User: The target is a DUF4351 domain-containing protein from Nocardia, possibly just one domain of it, and the binder is a nanobody.

Target: MTTAERLMARGRAEGEVRGMCSSLLRQLEFKFGQLPTGVVEAVRAADPAELRLWALRVLTASTLDEIFA

Starting nanobody: QVQLVESGGGLVQAGGSLRLSCAASGNIGSIYLVGWYRQTPGSQRELVATILRRRSSSAGNTNYVDSVKGRFTISGDNAKNTVYLQMSSLKPEDTAVYYCNLVDFSRGGRPADEYWGQGTQVTVSS

Computed backbone of the complex, before any changes:
């Protein structure tokens, strides 16, 4: 893998994580209203596996804590 | 009403260690999220580490920002309603006021109550 290919792959991965984070925050705000700073920052710090799991949970969760269970 | 009291800050040489404590008083729920944040003058408060706690379990899901991974450990003690940040291999760039934040999820699915401590100064000298 060339240096250019590594940089492009890294940029794509970072953009995907940023997109997942933004989408999840919008869904949480829509469903639960204004979010505590601690929740917003926890989502921003989450790894991709956590973001994917939480994104699925938002579909069925009736309470905010169920997202992070 | 929950109150958070941070302690354990101070002056330490680079390479040293400190343990910060965040003691919660008052009625906290069965599920809560604690975060440690830090702030230098002129900058926004930045997240350092989080732990999700359940009162029925001693285990908690932890997360760390990259700049502190491997050096800082967040943990909790349900019996004392206290969360700790063990800081090791400290660097001058870790110098900041450290705050704890608690989000209590026990309010039935509404955005939970959020609380901040007053902060404790950590100064790392070279």

Where do they meet?

Expert: The nanobody's CDR3 loop and framework cover target Pro36 and the helix that follows, from Thr37 to Ala45, while all three CDRs reach the target's C-terminal stretch, Leu64 to Ala69. Numbering is sequential along each chain, not an antibody scheme. All structures and binding effects here are computed rather than measured.

User: What does E114I in CDR3 do in the first round?

Expert: It causes a large predicted loss. Binder Glu114 rests against target Pro36 and Thr37 and hydrogen-bonds to the backbone of Thr37 and Gly38, where the helix begins. Isoleucine's side chain cannot make such bonds, and no reliable pose emerges. The parent sequence, meaning the best design so far, remains the starting one.

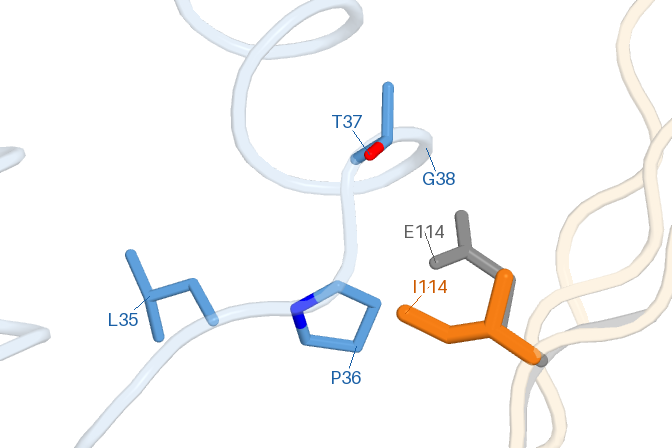
E114I laid onto the earlier pose near target Pro36, Thr37 and Gly38, with the old side chain gray, the new one orange and target residues blue. Throughout, dashed lines are the polar contacts of just the one model drawn; a bond that most other predictions lack is treated as absent in the text.

User: And F105G, also in CDR3?

Expert: Another large loss is predicted. Binder Phe105 nestles among target Val39, Leu64, Asp65 and Phe68. Glycine probably leaves this mostly hydrophobic patch uncovered, and the nanobody's placement becomes uncertain.

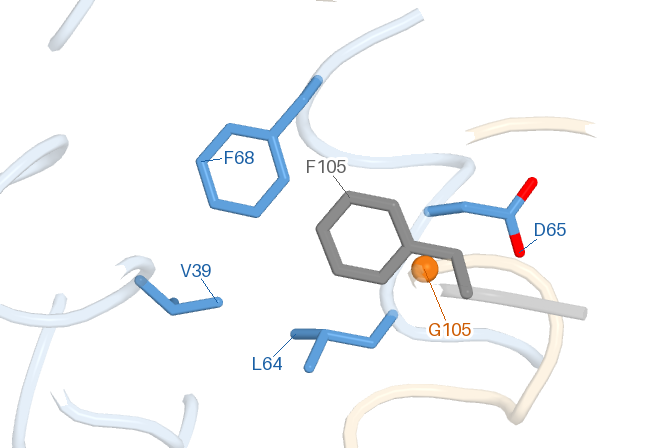
F105G laid onto the earlier pose, with target Val39, Leu64, Asp65 and Phe68.

User: How about E114Y?

Expert: The predicted loss is large, with no dependable pose. Tyrosine can hydrogen-bond, but its ring may hold the hydroxyl too far out to meet the target backbone as glutamate does.

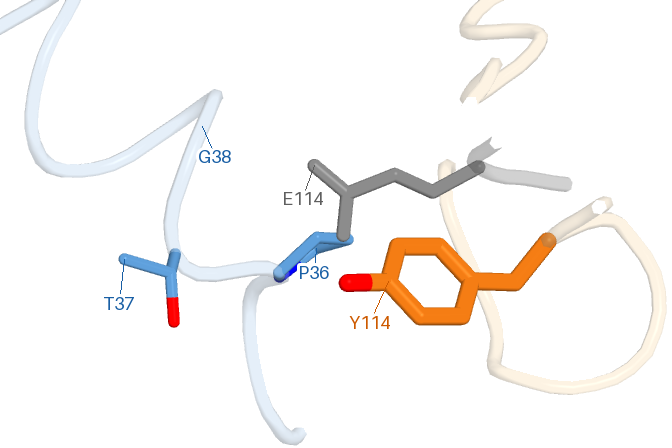
E114Y beside target Pro36, Thr37 and Gly38.

User: What does R54K do in CDR2?

Expert: Predicted binding hardly changes, so the parent sequence stays. Lysine keeps arginine's contact with target Ala69 and adds a hydrogen bond to its backbone. Meanwhile, binder Asn63 loses its bond to the backbone of target Ala45, perhaps offsetting that.

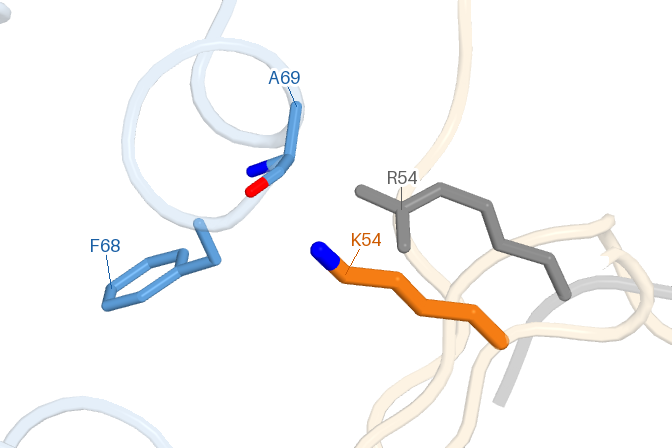
R54K beside target Phe68 and Ala69.

User: What if the charge is reversed with E114R?

Expert: The prediction is about level, and the replacement is not kept. Arginine finds no lasting target contact, and the nanobody sits differently, so this does not show that arginine can do glutamate's job. The contacts leave the tie unexplained.

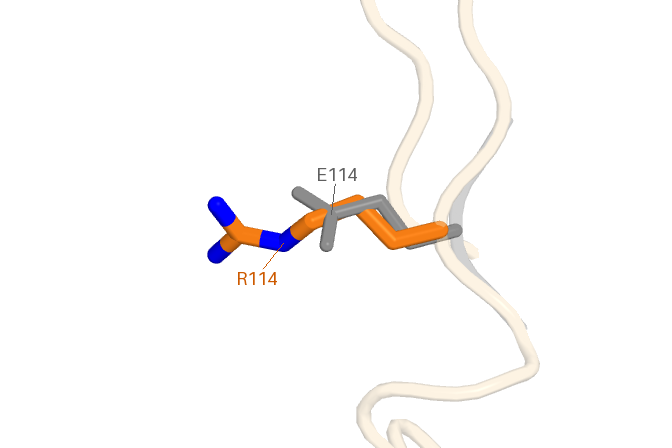
E114R, with the old binder laid onto the new pose and no target residue close enough to draw.

User: And L52Q in CDR2?

Expert: This brings a predicted gain and joins the parent sequence. Leucine lies against target Phe68, whereas glutamine's amide hydrogen-bonds to target Glu50. Binder Leu33 also gains contact with target Ala42, and binder Asn63 trades its hydrogen bond to target Ala45 for packing. The new bond and the repacking may both contribute.

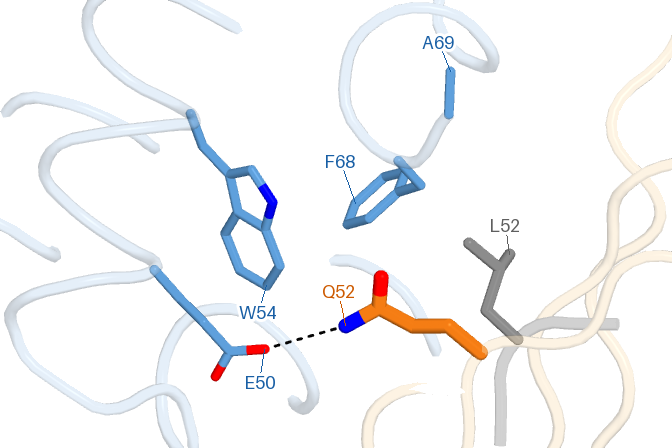
L52Q with target Glu50, Trp54, Phe68 and Ala69.

User: What happens with V103I in CDR3?

Expert: A large predicted loss follows. Binder Val103 fits against target Pro36 and Gly38, while the isoleucine variant cannot be placed reliably. So near the target backbone, there may be no room for an extra carbon.

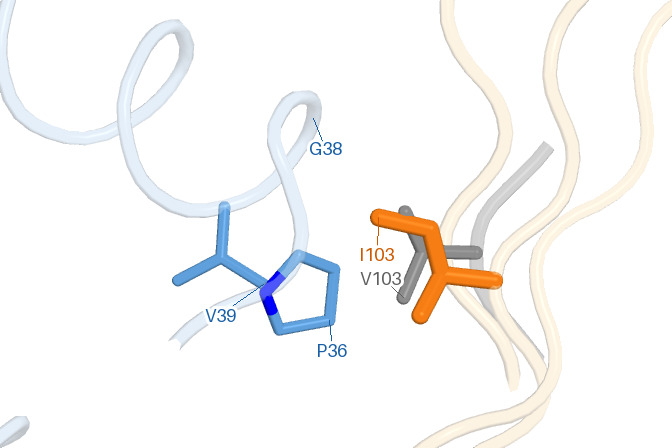
V103I beside target Pro36, Gly38 and Val39.

User: What about L33N in CDR1 together with E114K?

Expert: The pair gives a predicted loss. Binder Leu33 gives up its hydrophobic contacts with target Val39 and Ala42, and the bonds from binder Glu114 disappear. The pose changes, and neither new residue engages the target consistently. Either replacement could be responsible.

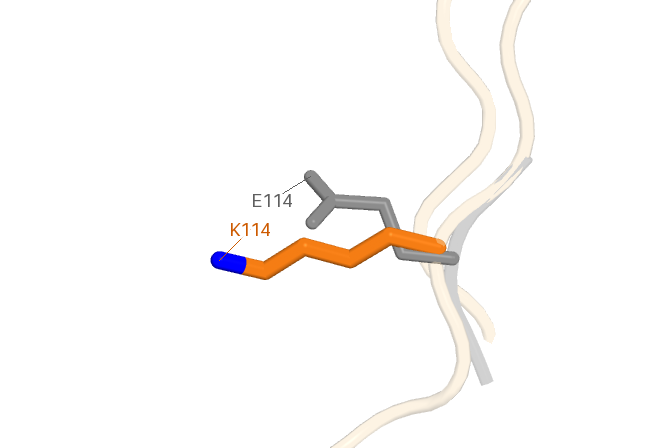
E114K, with the old binder laid onto the new pose and no target residue near enough to show.

User: How does P111T in CDR3 fare?

Expert: It yields a predicted gain and is carried forward. Proline only grazes target Phe32, and threonine only grazes target Leu64. Nearby, however, binder Gly109 gains a backbone-to-backbone hydrogen bond with Leu64, and binder Arg110 settles against Phe32. Binder Leu33 also exchanges target Ala42 for Phe68. Removing proline's rigid ring plausibly lets the loop fit more closely.

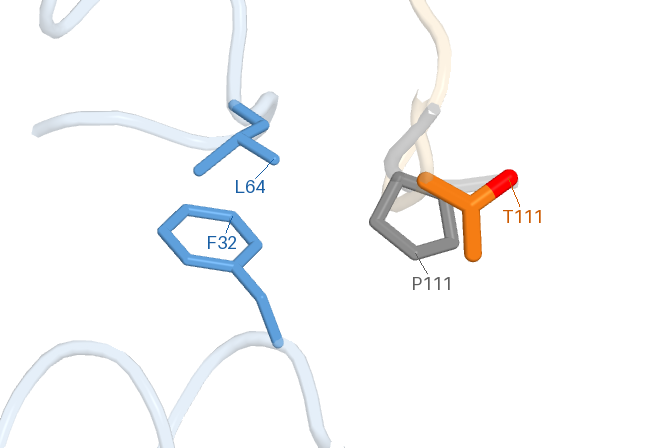
P111T with target Phe32 and Leu64.

User: And G109T with E114Q, both in CDR3?

Expert: Together they are predicted to be neutral, and neither is kept. Binder Thr109 merely brushes target Thr63, Leu64 and Asp65, without glycine's backbone bond. Binder Gln114 preserves glutamate's packing and hydrogen bonds, suggesting that these contacts need a suitably shaped acceptor more than a charge.

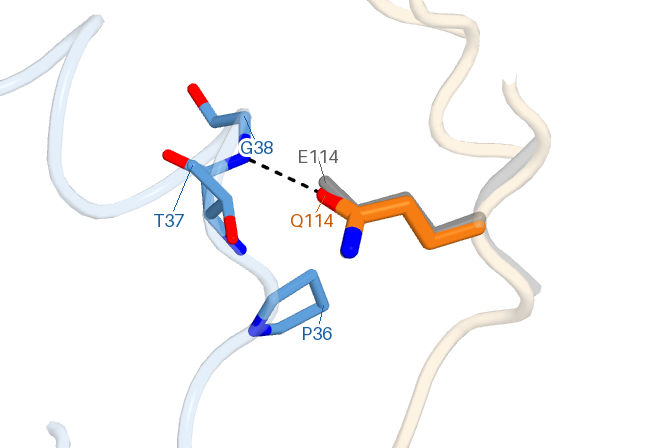
E114Q beside target Pro36, Thr37 and Gly38.

User: What does adding a hydroxyl through F105Y do?

Expert: It produces a large predicted loss. Tyrosine still touches target Val39, Asp65 and Phe68, but no longer Leu64. Binder Leu33 also parts from Val39 and Phe68, and binder Gln52 loses its bond to target Glu50. The polar hydroxyl probably fits this patch poorly and unsettles its neighbours.

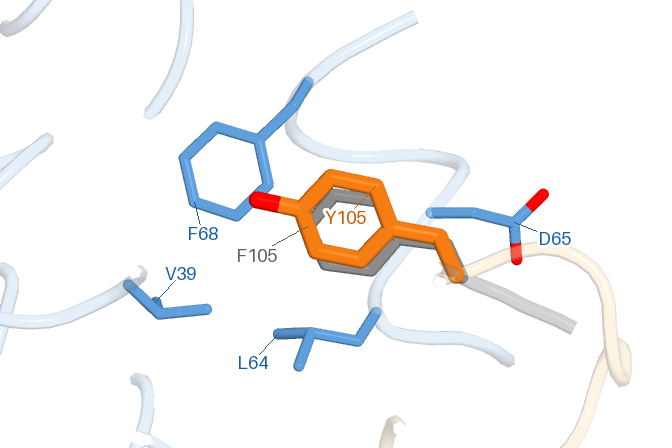
F105Y among target Val39, Leu64, Asp65 and Phe68.

User: How about N101Y, at the base of CDR3?

Expert: That round ends in a large predicted loss. Binder Asn101 only skims target Gly38, yet tyrosine leaves no trustworthy pose. The gap may be too small for a ring.

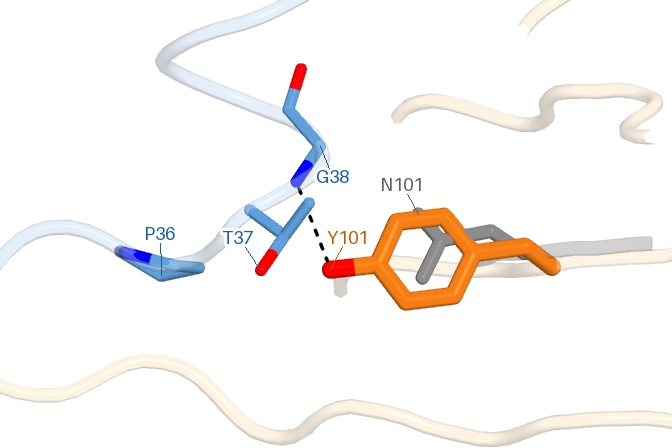
N101Y near target Pro36, Thr37 and Gly38.

User: What does E114I do in the current parent sequence?

Expert: Again the predicted loss is large. The pose is uncertain, consistent with the hydrogen bonds to target Thr37 and Gly38 still mattering in this background.

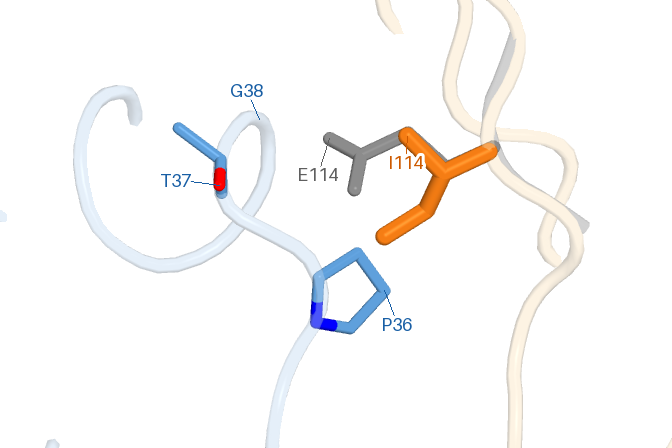
E114I laid onto the earlier pose, with target Pro36, Thr37 and Gly38.

User: And Q52L in CDR2 combined with R110T in CDR3?

Expert: A gain is predicted, and both enter the parent sequence. The restored binder Leu52 returns to target Phe68, giving up glutamine's bond to Glu50 and contact with Trp54. Binder Thr110 stays against target Phe32 but lacks arginine's bond to the backbone of target Lys31. Binder Leu33 shifts from target Val39 and Phe68 to Gly38 and Ala42. Better packing may outweigh the lost bonds, though neither replacement can be credited alone.

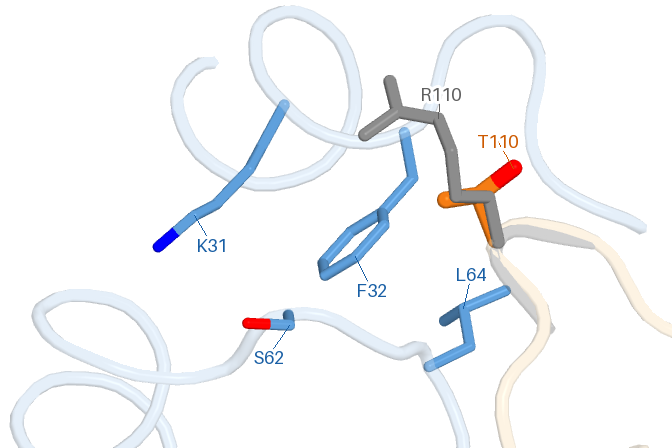
R110T with target Lys31, Phe32, Ser62 and Leu64.

User: What comes of G108L in CDR3?

Expert: It leads to a large predicted loss. Binder Gly108 makes only faint contact with target Thr63 and Asp65, and the leucine variant has no convincing placement. Leucine may crowd the target or prevent a bend that glycine allows.

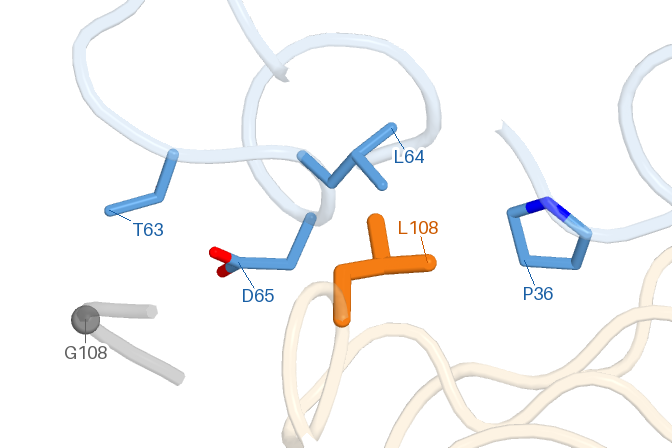
G108L laid onto the earlier pose, with target Pro36, Thr63, Leu64 and Asp65.

User: And V103L?

Expert: Here too the predicted loss is large, without a reliable pose. Like isoleucine, leucine is hydrophobic but bigger than valine, which supports the idea of a tight space over target Pro36 and Gly38.

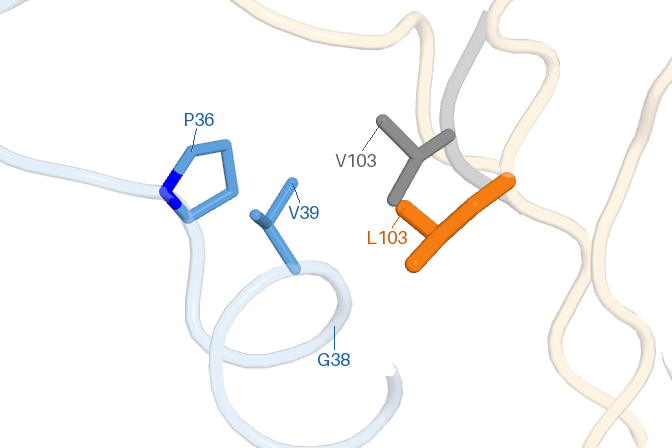
V103L beside target Pro36, Gly38 and Val39.

User: How does F105Y fare in this parent sequence?

Expert: It repeats its large predicted loss. Phenylalanine occupies the same target patch as before, but this time tyrosine gives no dependable pose at all, again suggesting that the hydroxyl is poorly accommodated.

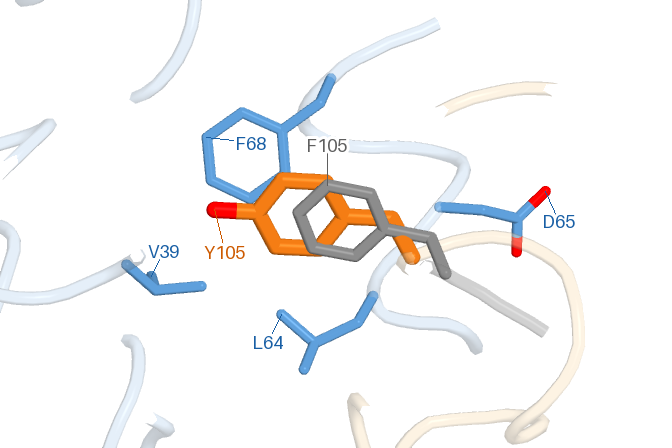
F105Y with target Val39, Leu64, Asp65 and Phe68.

User: And R54K in this background?

Expert: Predicted binding is essentially unchanged, so arginine stays. Binder Arg54 now hydrogen-bonds to the backbone of target Phe68 and Ala69. Lysine retains only the bond and packing with Ala69, which apparently suffices.

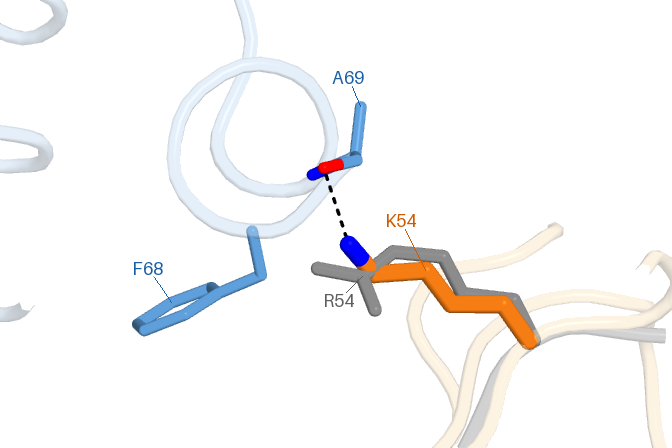
R54K near target Phe68 and Ala69.

User: Which design is best overall?

Expert: It is the one carrying R110T and P111T, with Leu52 back in place. It shows a large predicted gain over the start, and its interface is modelled with confidence.

Final nanobody: QVQLVESGGGLVQAGGSLRLSCAASGNIGSIYLVGWYRQTPGSQRELVATILRRRSSSAGNTNYVDSVKGRFTISGDNAKNTVYLQMSSLKPEDTAVYYCNLVDFSRGGTTADEYWGQGTQVTVSS

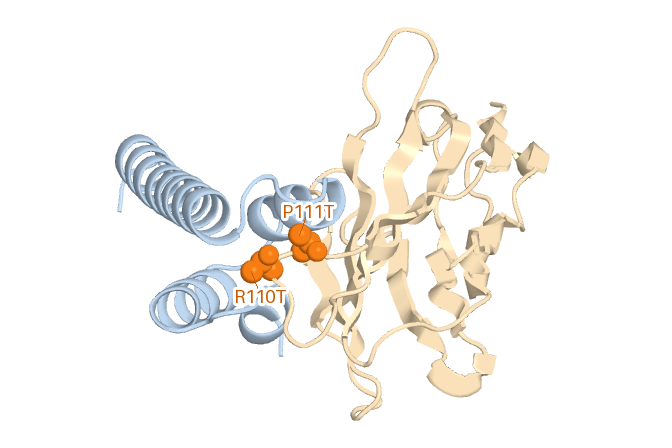
The whole final complex, with the target pale blue, the binder pale orange and the side chains changed by R110T and P111T as orange spheres.

User: What does this target want from a binder?

Expert: The predictions favor a CDR3 built around Phe105, a nonpolar ring for the patch of target Val39, Leu64 and Phe68; Val103, a compact side chain over target Pro36 and Gly38; and Glu114, a hydrogen-bond acceptor for the backbone of target Thr37 and Gly38. Glutamine appears able to make the same bonds, though it appears only in a paired replacement.

They also favor threonines at binder positions 110 and 111, in a loop that meets target Phe32 and bonds to target Leu64 through Gly109. Binder position 54 takes either arginine or lysine, while the choice between leucine and glutamine at 52 may depend on the rest of the sequence. Around these, binder Leu33 covers target Gly38 and Ala42, framework Tyr37 and Leu47 lie against target Glu41, and framework Asn61 and Asn63 bond to target Glu50.

In the binder, the predictions argue against glycine or tyrosine at 105, larger side chains at 103, isoleucine or tyrosine at 114, and added bulk at 101 or 108, where faint contact with the target need not mean spare room.